# An antibody Fv against a DUF2087 domain-containing protein

Target, a DUF2087 domain-containing protein from Streptomycetaceae (possibly one domain of it): MSENAATGPRAVTALFPRGRLTAIPRKTARREQVLVHLSETLFERDRDYSEREVNEALLTVHDDFSALRRHLVIGGHLSRTRDGSSYRRGK

Starting Fv: VH: EVQLQESGPGLVKPGGSLSLSCAASGFTFDIYSMSWVRQTPERGLEWVAYINPDGSTKYAPSTVKGRFTVSRDNAKNTLYLQMNSLTSEDTAVYYCAAITPVGGPYLLYWGQGTLVTVSS VL: DIQMTQSPASLSASVGDRVTITCRASENILILLAWYQQKPGKSPKLLVYNAKKLQEGVPSRFSGSGSGTDFSLTISSLQPEDFATYYCQHYRKFPDTFGSGTKLEIK

Here is the predicted structure of the unmutated complex.
Amino acid sequence: MSENAATGPRAVTALFPRGRLTAIPRKTARREQVLVHLSETLFERDRDYSEREVNEALLTVHDDFSALRRHLVIGGHLSRTRDGSSYRRGK
Amino acid sequence: EVQLQESGPGLVKPGGSLSLSCAASGFTFDIYSMSWVRQTPERGLEWVAYINPDGSTKYAPSTVKGRFTVSRDNAKNTLYLQMNSLTSEDTAVYYCAAITPVGGPYLLYWGQGTLVTVSS
Amino acid sequence: DIQMTQSPASLSASVGDRVTITCRASENILILLAWYQQKPGKSPKLLVYNAKKLQEGVPSRFSGSGSGTDFSLTISSLQPEDFATYYCQHYRKFPDTFGSGTKLEIK
């Protein structure tokens, strides 16, 4: 019958009016889609970032960049060194 | 292959009205916020208005007192600008532009522009 | 409103030259700045976003730098097609304002 509307990038980008995330989704599955999307669009693989650089990138999409950063690290999308001096794309 | 095509140029007398349209193709229009930007030699580039996918809007102070209305038809992939009570200060090249869907709001795609002349 | 001051207003240079143009914001805009190129009779085209990120398809001779209030766009080796007017724009808070432009002319 009719297929669902395009999922993935199209579905998640509807959460970004003017390119900014209005709210961090409360449902785990939708939030994971957002976090994957952010890691893929904002951060390069095989590159180190300072916490300041991470915060600045996340600020382009949401005011509560600290919450986004915490979710990204907890979810394994970003990893950081034990001393917190460096971040990079995770798995 | 992204294209934004504004309606053709317009000549209008002061106090008159003009409707602009912008046809979009080559991208998923209904998830992009869209903007109108205008340009004159004297004032340069000025943001005019934007409209989000859900229809919510914002206007620059230069559109004071609600003279301009931005709208969109997602089924037709078309952005509109209704301009009323025009003055010579509204003479400019008007651009249709798409705002980046993530990490913005910078202007990712631009139309070719259309000249609006308000002159007696 | 945040004011964007571009300098120089115009600049003459030769093919092969290294050129840097600057943009200063009247208050901290973090990295929320884009650079656009506009050739005569054409619309602006995005070159750089978020201060330093190069838009897809833009030649690697272009680079952006800066954060806070001071930003620059550098062209490492000018090509004939680079003679144009360059605009910066902030998007920290409304209204999103543009700089007045830097016209880059052939010497």

The site comprised a loop from Phe16 to Arg20, helical residues including Arg10, Thr13, His37, Glu56, Leu59 and Thr60, and the loop residue Asp63. Antibody residues carry H: or L: for the heavy or light chain, numbered sequentially along each; unprefixed residues belong to the target.

Nothing was assayed: all structures and effects on binding were model predictions. Each step was compared with the parent sequence, the best design up to that point.

## Step 1. H:S33W

H:Ser33 in CDR-H1 lay against Arg18 and hydrogen-bonded to its backbone. Tryptophan brought a predicted loss, and the serine stayed. No reliable pose emerged, but an indole is probably too bulky for a position so near the target's main chain.

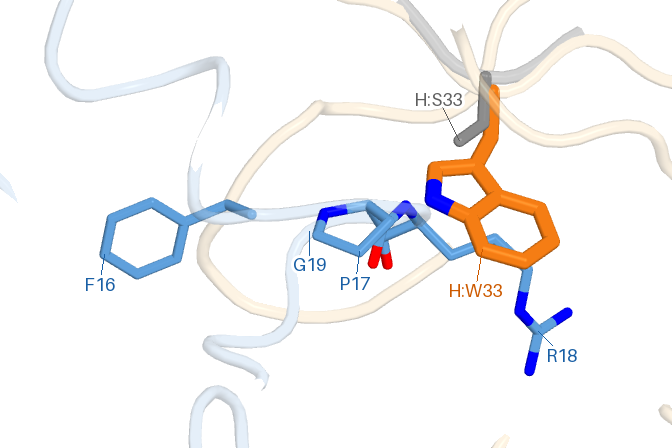
H:S33W overlaid on the parent pose beside Phe16 to Gly19, with the old side chain gray, the new one orange and target residues blue. Throughout, dashed lines are the polar contacts of just the one model drawn; a bond that most other predictions lack is treated as absent in the text.

## Step 2. L:I31L

L:Ile31 in CDR-L1 touched Glu56 and Thr60. With leucine, computed binding was essentially unchanged, and isoleucine was kept. The isomer reached only Glu56, suggesting that this Thr60 contact mattered little.

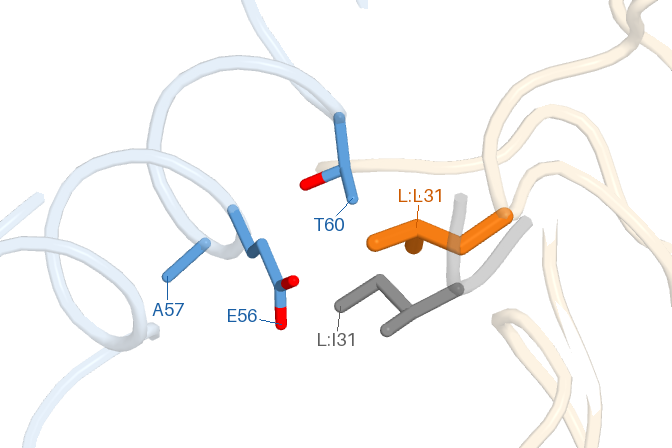
L:I31L with Glu56, Ala57 and Thr60.

## Step 3. H:G103L

H:Gly103 in CDR-H3 shared a main-chain hydrogen bond with Gly19. Leucine was expected to reduce affinity sharply and was rejected. The model could not place the variant with confidence; such a close backbone approach may leave no room for a side chain.

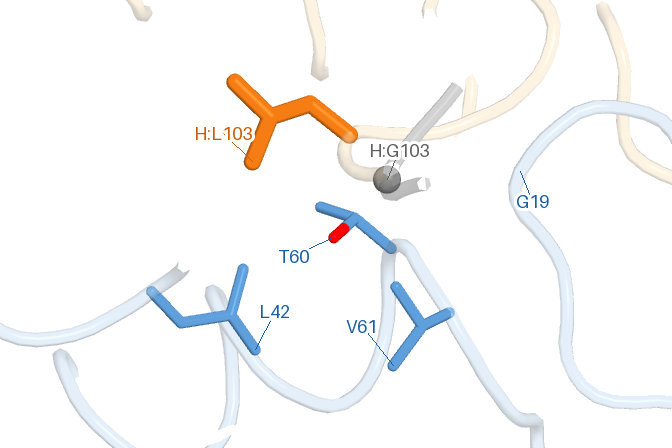
H:G103L with Gly19, Leu42, Thr60 and Val61.

## Step 4. H:N52K

H:Asn52 in CDR-H2 rested on Pro17. Lysine proved far inferior by the score and was dropped. Its pose was uncertain, although a positive charge near Arg18 would plausibly be repelled.

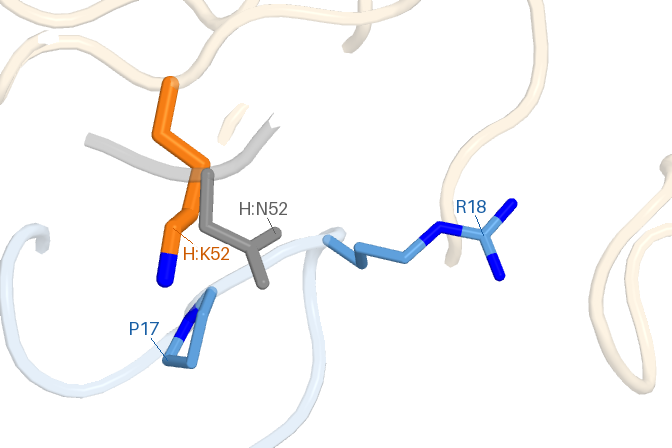
H:N52K beside Pro17 and Arg18.

## Step 5. H:Y50D

H:Tyr50 in CDR-H2 packed against Arg18. Aspartate gave a predicted gain and entered the parent sequence. It kept the contact and added a salt bridge to Arg18, which already paired with L:Asp96. A second carboxylate apparently suited the guanidinium group better than an aromatic ring did.

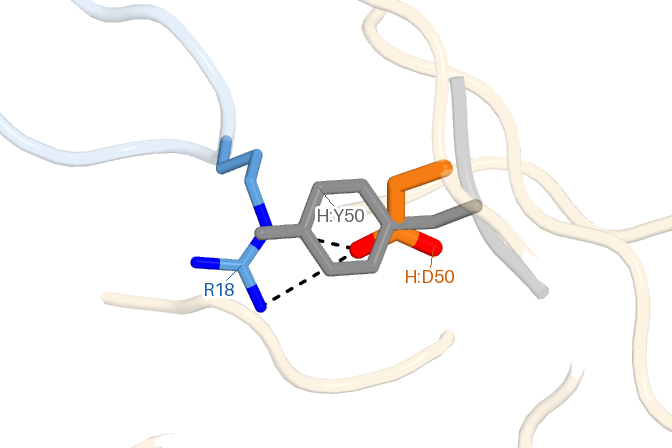
H:Y50D beside Arg18.

## Step 6. H:N52M

Methionine replaced H:Asn52, the neighbor of Pro17. Computed binding held level, so the parent sequence stood. Methionine touched both Pro17 and Arg18; a flexible, uncharged chain seemed acceptable here, though the extra contact brought no evident benefit.

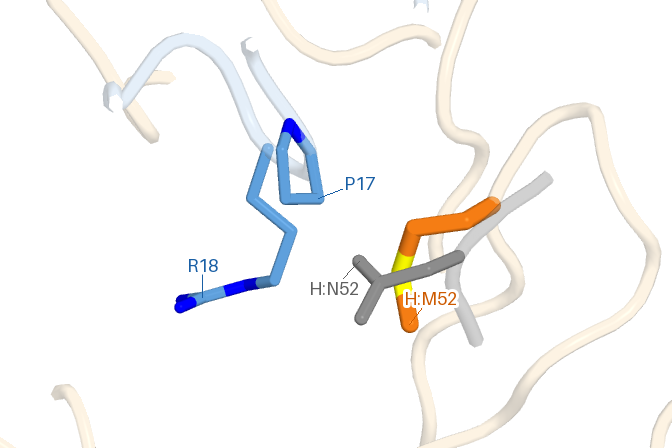
H:N52M with Pro17 and Arg18.

## Step 7. L:L30E

L:Leu30 in CDR-L1 lay against Leu59. The substitution to glutamate was expected to enhance affinity and was carried forward. Glutamate still touched Leu59 and formed no salt bridge, while L:Phe94 lost a contact with Arg18. These contacts did not explain the improvement.

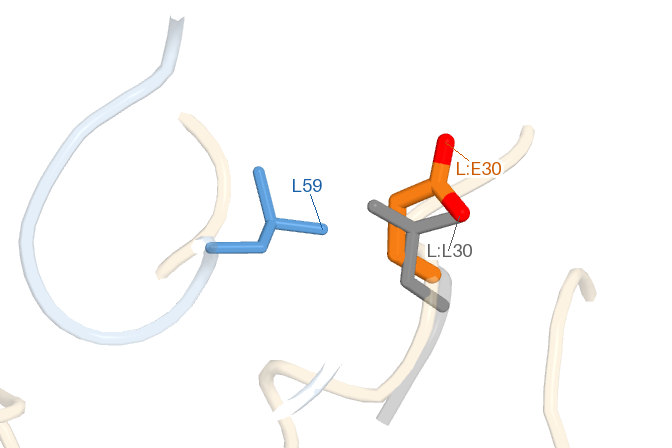
L:L30E next to Leu59.

## Step 8. H:N52F

H:Asn52, still against Pro17, was changed to phenylalanine. A large predicted loss followed, and asparagine remained. The ring touched Pro17 and Arg18, as methionine had, and L:Phe94 regained its Arg18 contact. A rigid ring may have fitted poorly where methionine could bend.

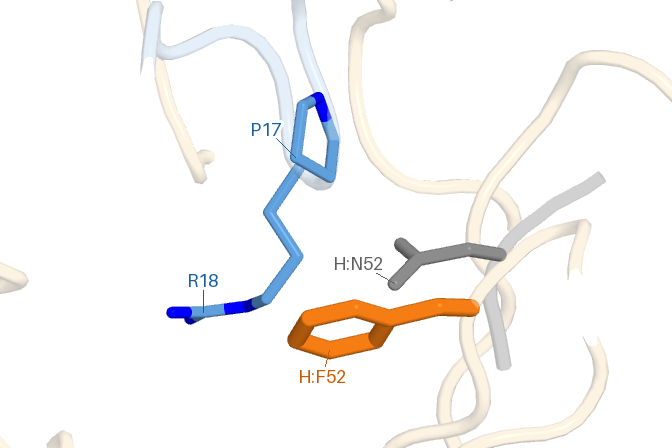
H:N52F against Pro17 and Arg18.

## Step 9. H:S33D/H:P101L/L:I31R

H:Ser33 hydrogen-bonded to the Arg18 backbone, H:Pro101 in CDR-H3 grazed Phe16 and Gly19, and L:Ile31 touched Glu56. With all three replaced, computed binding went down steeply, and the set was discarded. No dependable pose resulted, and this step alone could not assign the loss to any one substitution.

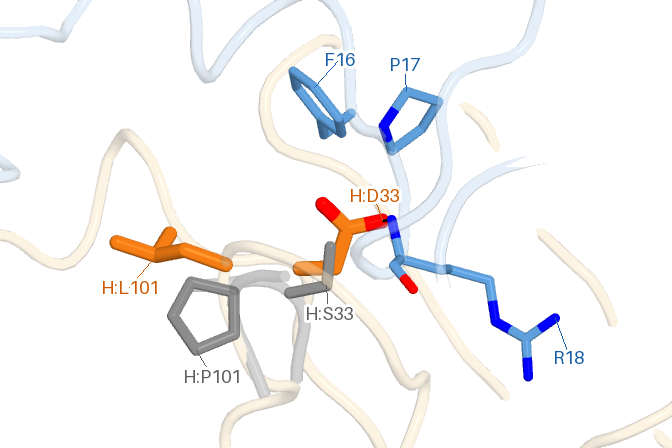
H:S33D and H:P101L near Phe16, Pro17 and Arg18.

## Step 10. L:F94L

L:Phe94 in CDR-L3 had no persistent contact with the target. Leucine was equivalent by the score and was not adopted at this step. It touched Arg18, but that additional packing appeared to contribute little.

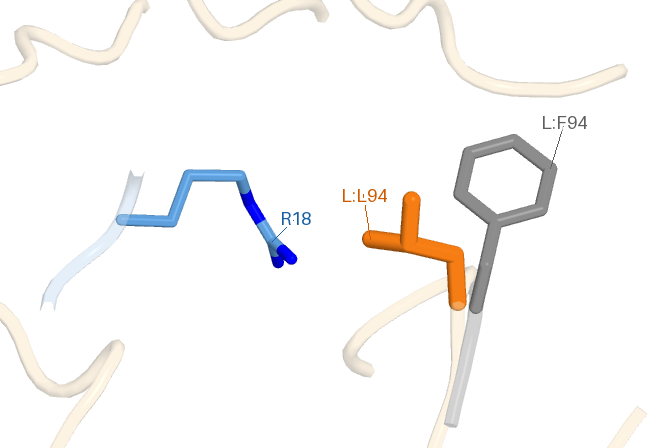
L:F94L beside Arg18.

## Step 11. H:S33D

H:Ser33, which contacted Arg18 and bonded to its backbone, became aspartate with no other change. The predicted loss was large, and serine was retained. Aspartate preserved those contacts and reached Pro17, while H:Asn52 lost its own contact there. No salt bridge formed, so the charge may have been buried without a partner, close to H:Asp50. This substitution could by itself account for step 9 and, together with tryptophan, suggested a need for a small, neutral residue.

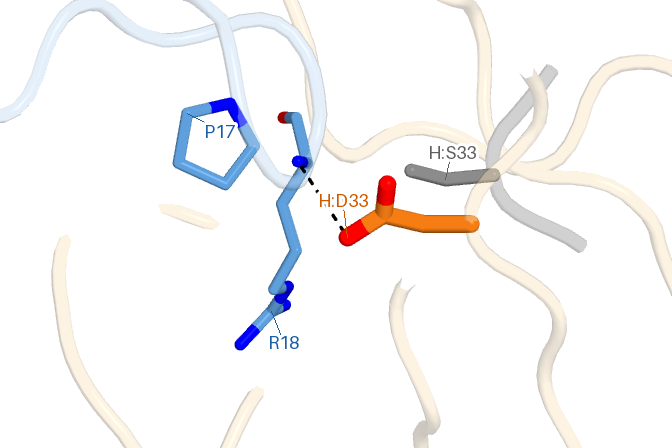
H:S33D with Pro17 and Arg18.

## Step 12. L:R92N

L:Arg92 in CDR-L3 formed a salt bridge with Asp63. Asparagine was expected to reduce affinity, so arginine stayed. The shorter, neutral side chain made no lasting contact, and the missing ion pair was the likely cause.

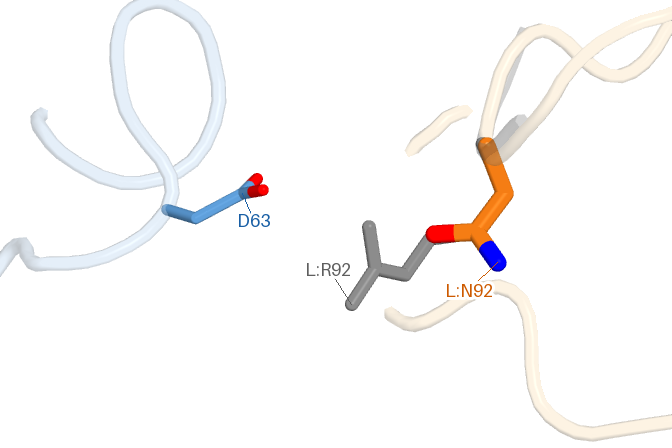
L:R92N and Asp63.

## Step 13. H:P53Q/H:P101L/L:F94L

H:Pro53 in CDR-H2 and L:Phe94 had no stable target contacts, and H:Pro101 only brushed Phe16 and Gly19. Computed binding went up, and all three substitutions joined the parent sequence. H:Gln53 hydrogen-bonded to the Thr13 backbone, H:Leu101 remained marginal, and L:Leu94 touched Arg18. Since L:F94L alone had been neutral, the new hydrogen bond was an attractive explanation, but neither heavy-chain substitution was tested separately.

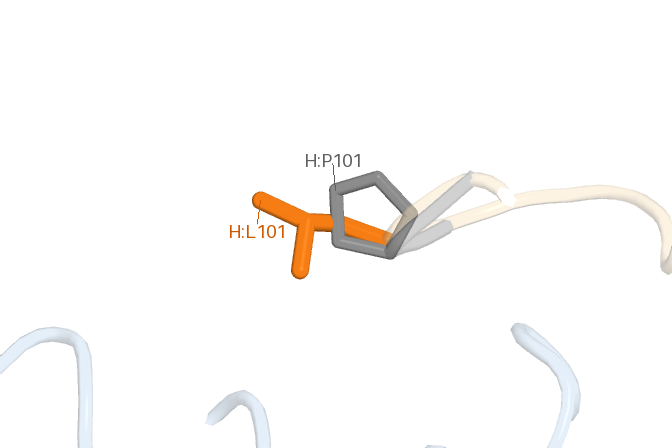
H:P101L, with no target residue near enough to be drawn.

## Step 14. H:P105V

H:Pro105 in CDR-H3 packed against Arg18. Valine was markedly inferior by the score and was set aside. It touched Arg18 and Arg20, but the backbone of H:Gly104 lost a hydrogen bond to Arg20. The proline ring probably held the loop in a shape that supported this bond.

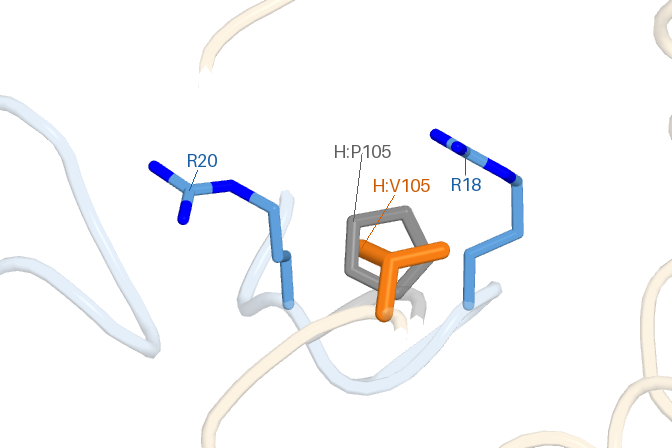
H:P105V with Arg18 and Arg20.

## Step 15. H:G103P

Proline replaced H:Gly103, the main-chain partner of Gly19. Computed binding fell heavily, and glycine was kept. The loop's contacts shifted: H:Pro103 met Thr60, H:Gly104 took over the bond to Gly19, H:Val102 exchanged His37 for Gly19, and H:Pro105 reached Arg20. H:Gln53 also lost its bond to Thr13. Taken with leucine, this suggested that the loop depended on glycine's small size and conformational freedom.

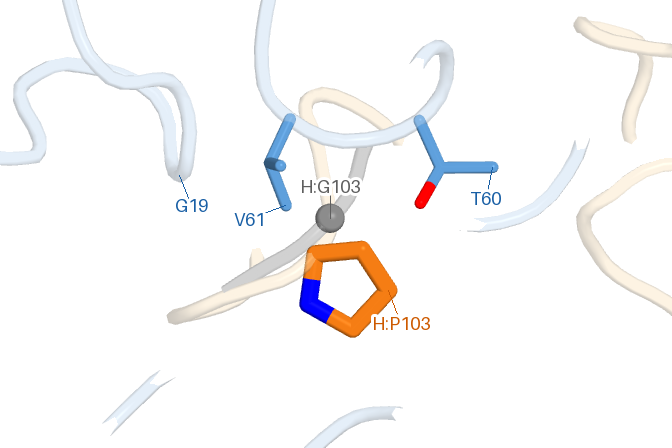
H:G103P among Gly19, Thr60 and Val61.

## Step 16. H:L101V

H:Leu101 made only glancing contact with Phe16 and Gly19. Valine produced neither a predicted gain nor a loss, and leucine remained. Valine touched Thr7 and Thr13, while H:Val2 bonded to Met1, and H:Phe27 and H:Thr28 met Glu3. Contacts with the possibly mobile N-terminal segment seemed to be worth little.

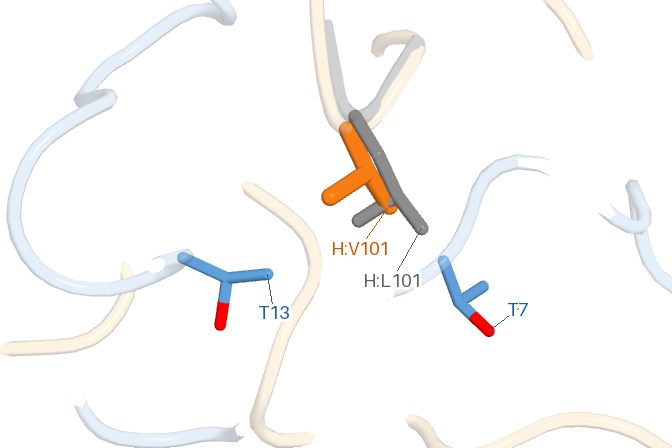
H:L101V with Thr7 and Thr13.

## Step 17. H:D30L/H:D50T/H:I99T

H:Asp30 in CDR-H1 formed a salt bridge with Arg10, H:Asp50 formed one with Arg18, and H:Ile99 in CDR-H3 packed against Arg18. The combination was expected to reduce affinity greatly and was rejected. No trustworthy pose was obtained. Removing two carboxylates and shrinking a hydrophobic contact could all have contributed, but their shares were unresolved.

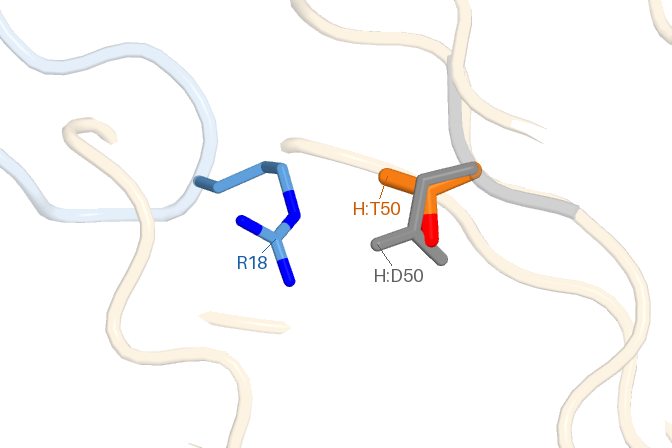
H:D50T overlaid on the parent pose beside Arg18.

## The resulting design

The best design, from step 13, carried H:Y50D/H:P53Q/H:P101L/L:L30E/L:F94L. It was far superior to the starting Fv by the score, and its interface was predicted with moderate confidence.

Final Fv: VH: EVQLQESGPGLVKPGGSLSLSCAASGFTFDIYSMSWVRQTPERGLEWVADINQDGSTKYAPSTVKGRFTVSRDNAKNTLYLQMNSLTSEDTAVYYCAAITLVGGPYLLYWGQGTLVTVSS VL: DIQMTQSPASLSASVGDRVTITCRASENIEILLAWYQQKPGKSPKLLVYNAKKLQEGVPSRFSGSGSGTDFSLTISSLQPEDFATYYCQHYRKLPDTFGSGTKLEIK

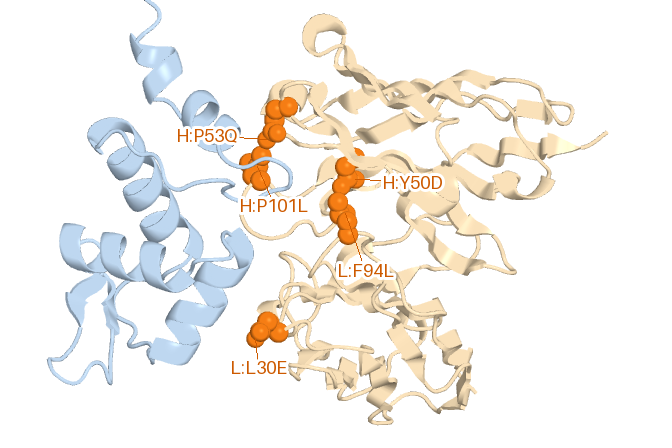
The final complex, with the target pale blue, the Fv pale orange and side chains differing from the start as orange spheres.

## What the target wants from a binder

The predictions favored a pocket built around Arg18, with carboxylates at H:50 and L:96, nonpolar packing from H:Ile99 and H:Pro105, and a small, neutral serine at H:33 bonding to the target backbone. In CDR-H3 they favored glycine at H:103 and proline at H:105, preserving hydrogen bonds to Gly19 and Arg20.

Farther out, the model preferred arginine at L:92 opposite Asp63 and, for unclear reasons, glutamate at L:30. H:Asp30 against Arg10 and H:Gln53 against Thr13 supplied polar contacts whose individual value was untested. Conservative hydrophobic exchanges at L:31, L:94 and H:101 made little predicted difference.

The changes to avoid, by these predictions, were bulk or negative charge at H:33, a positive charge or aromatic ring at H:52, and disturbance of the CDR-H3 backbone, even when the new side chain touched more of the target.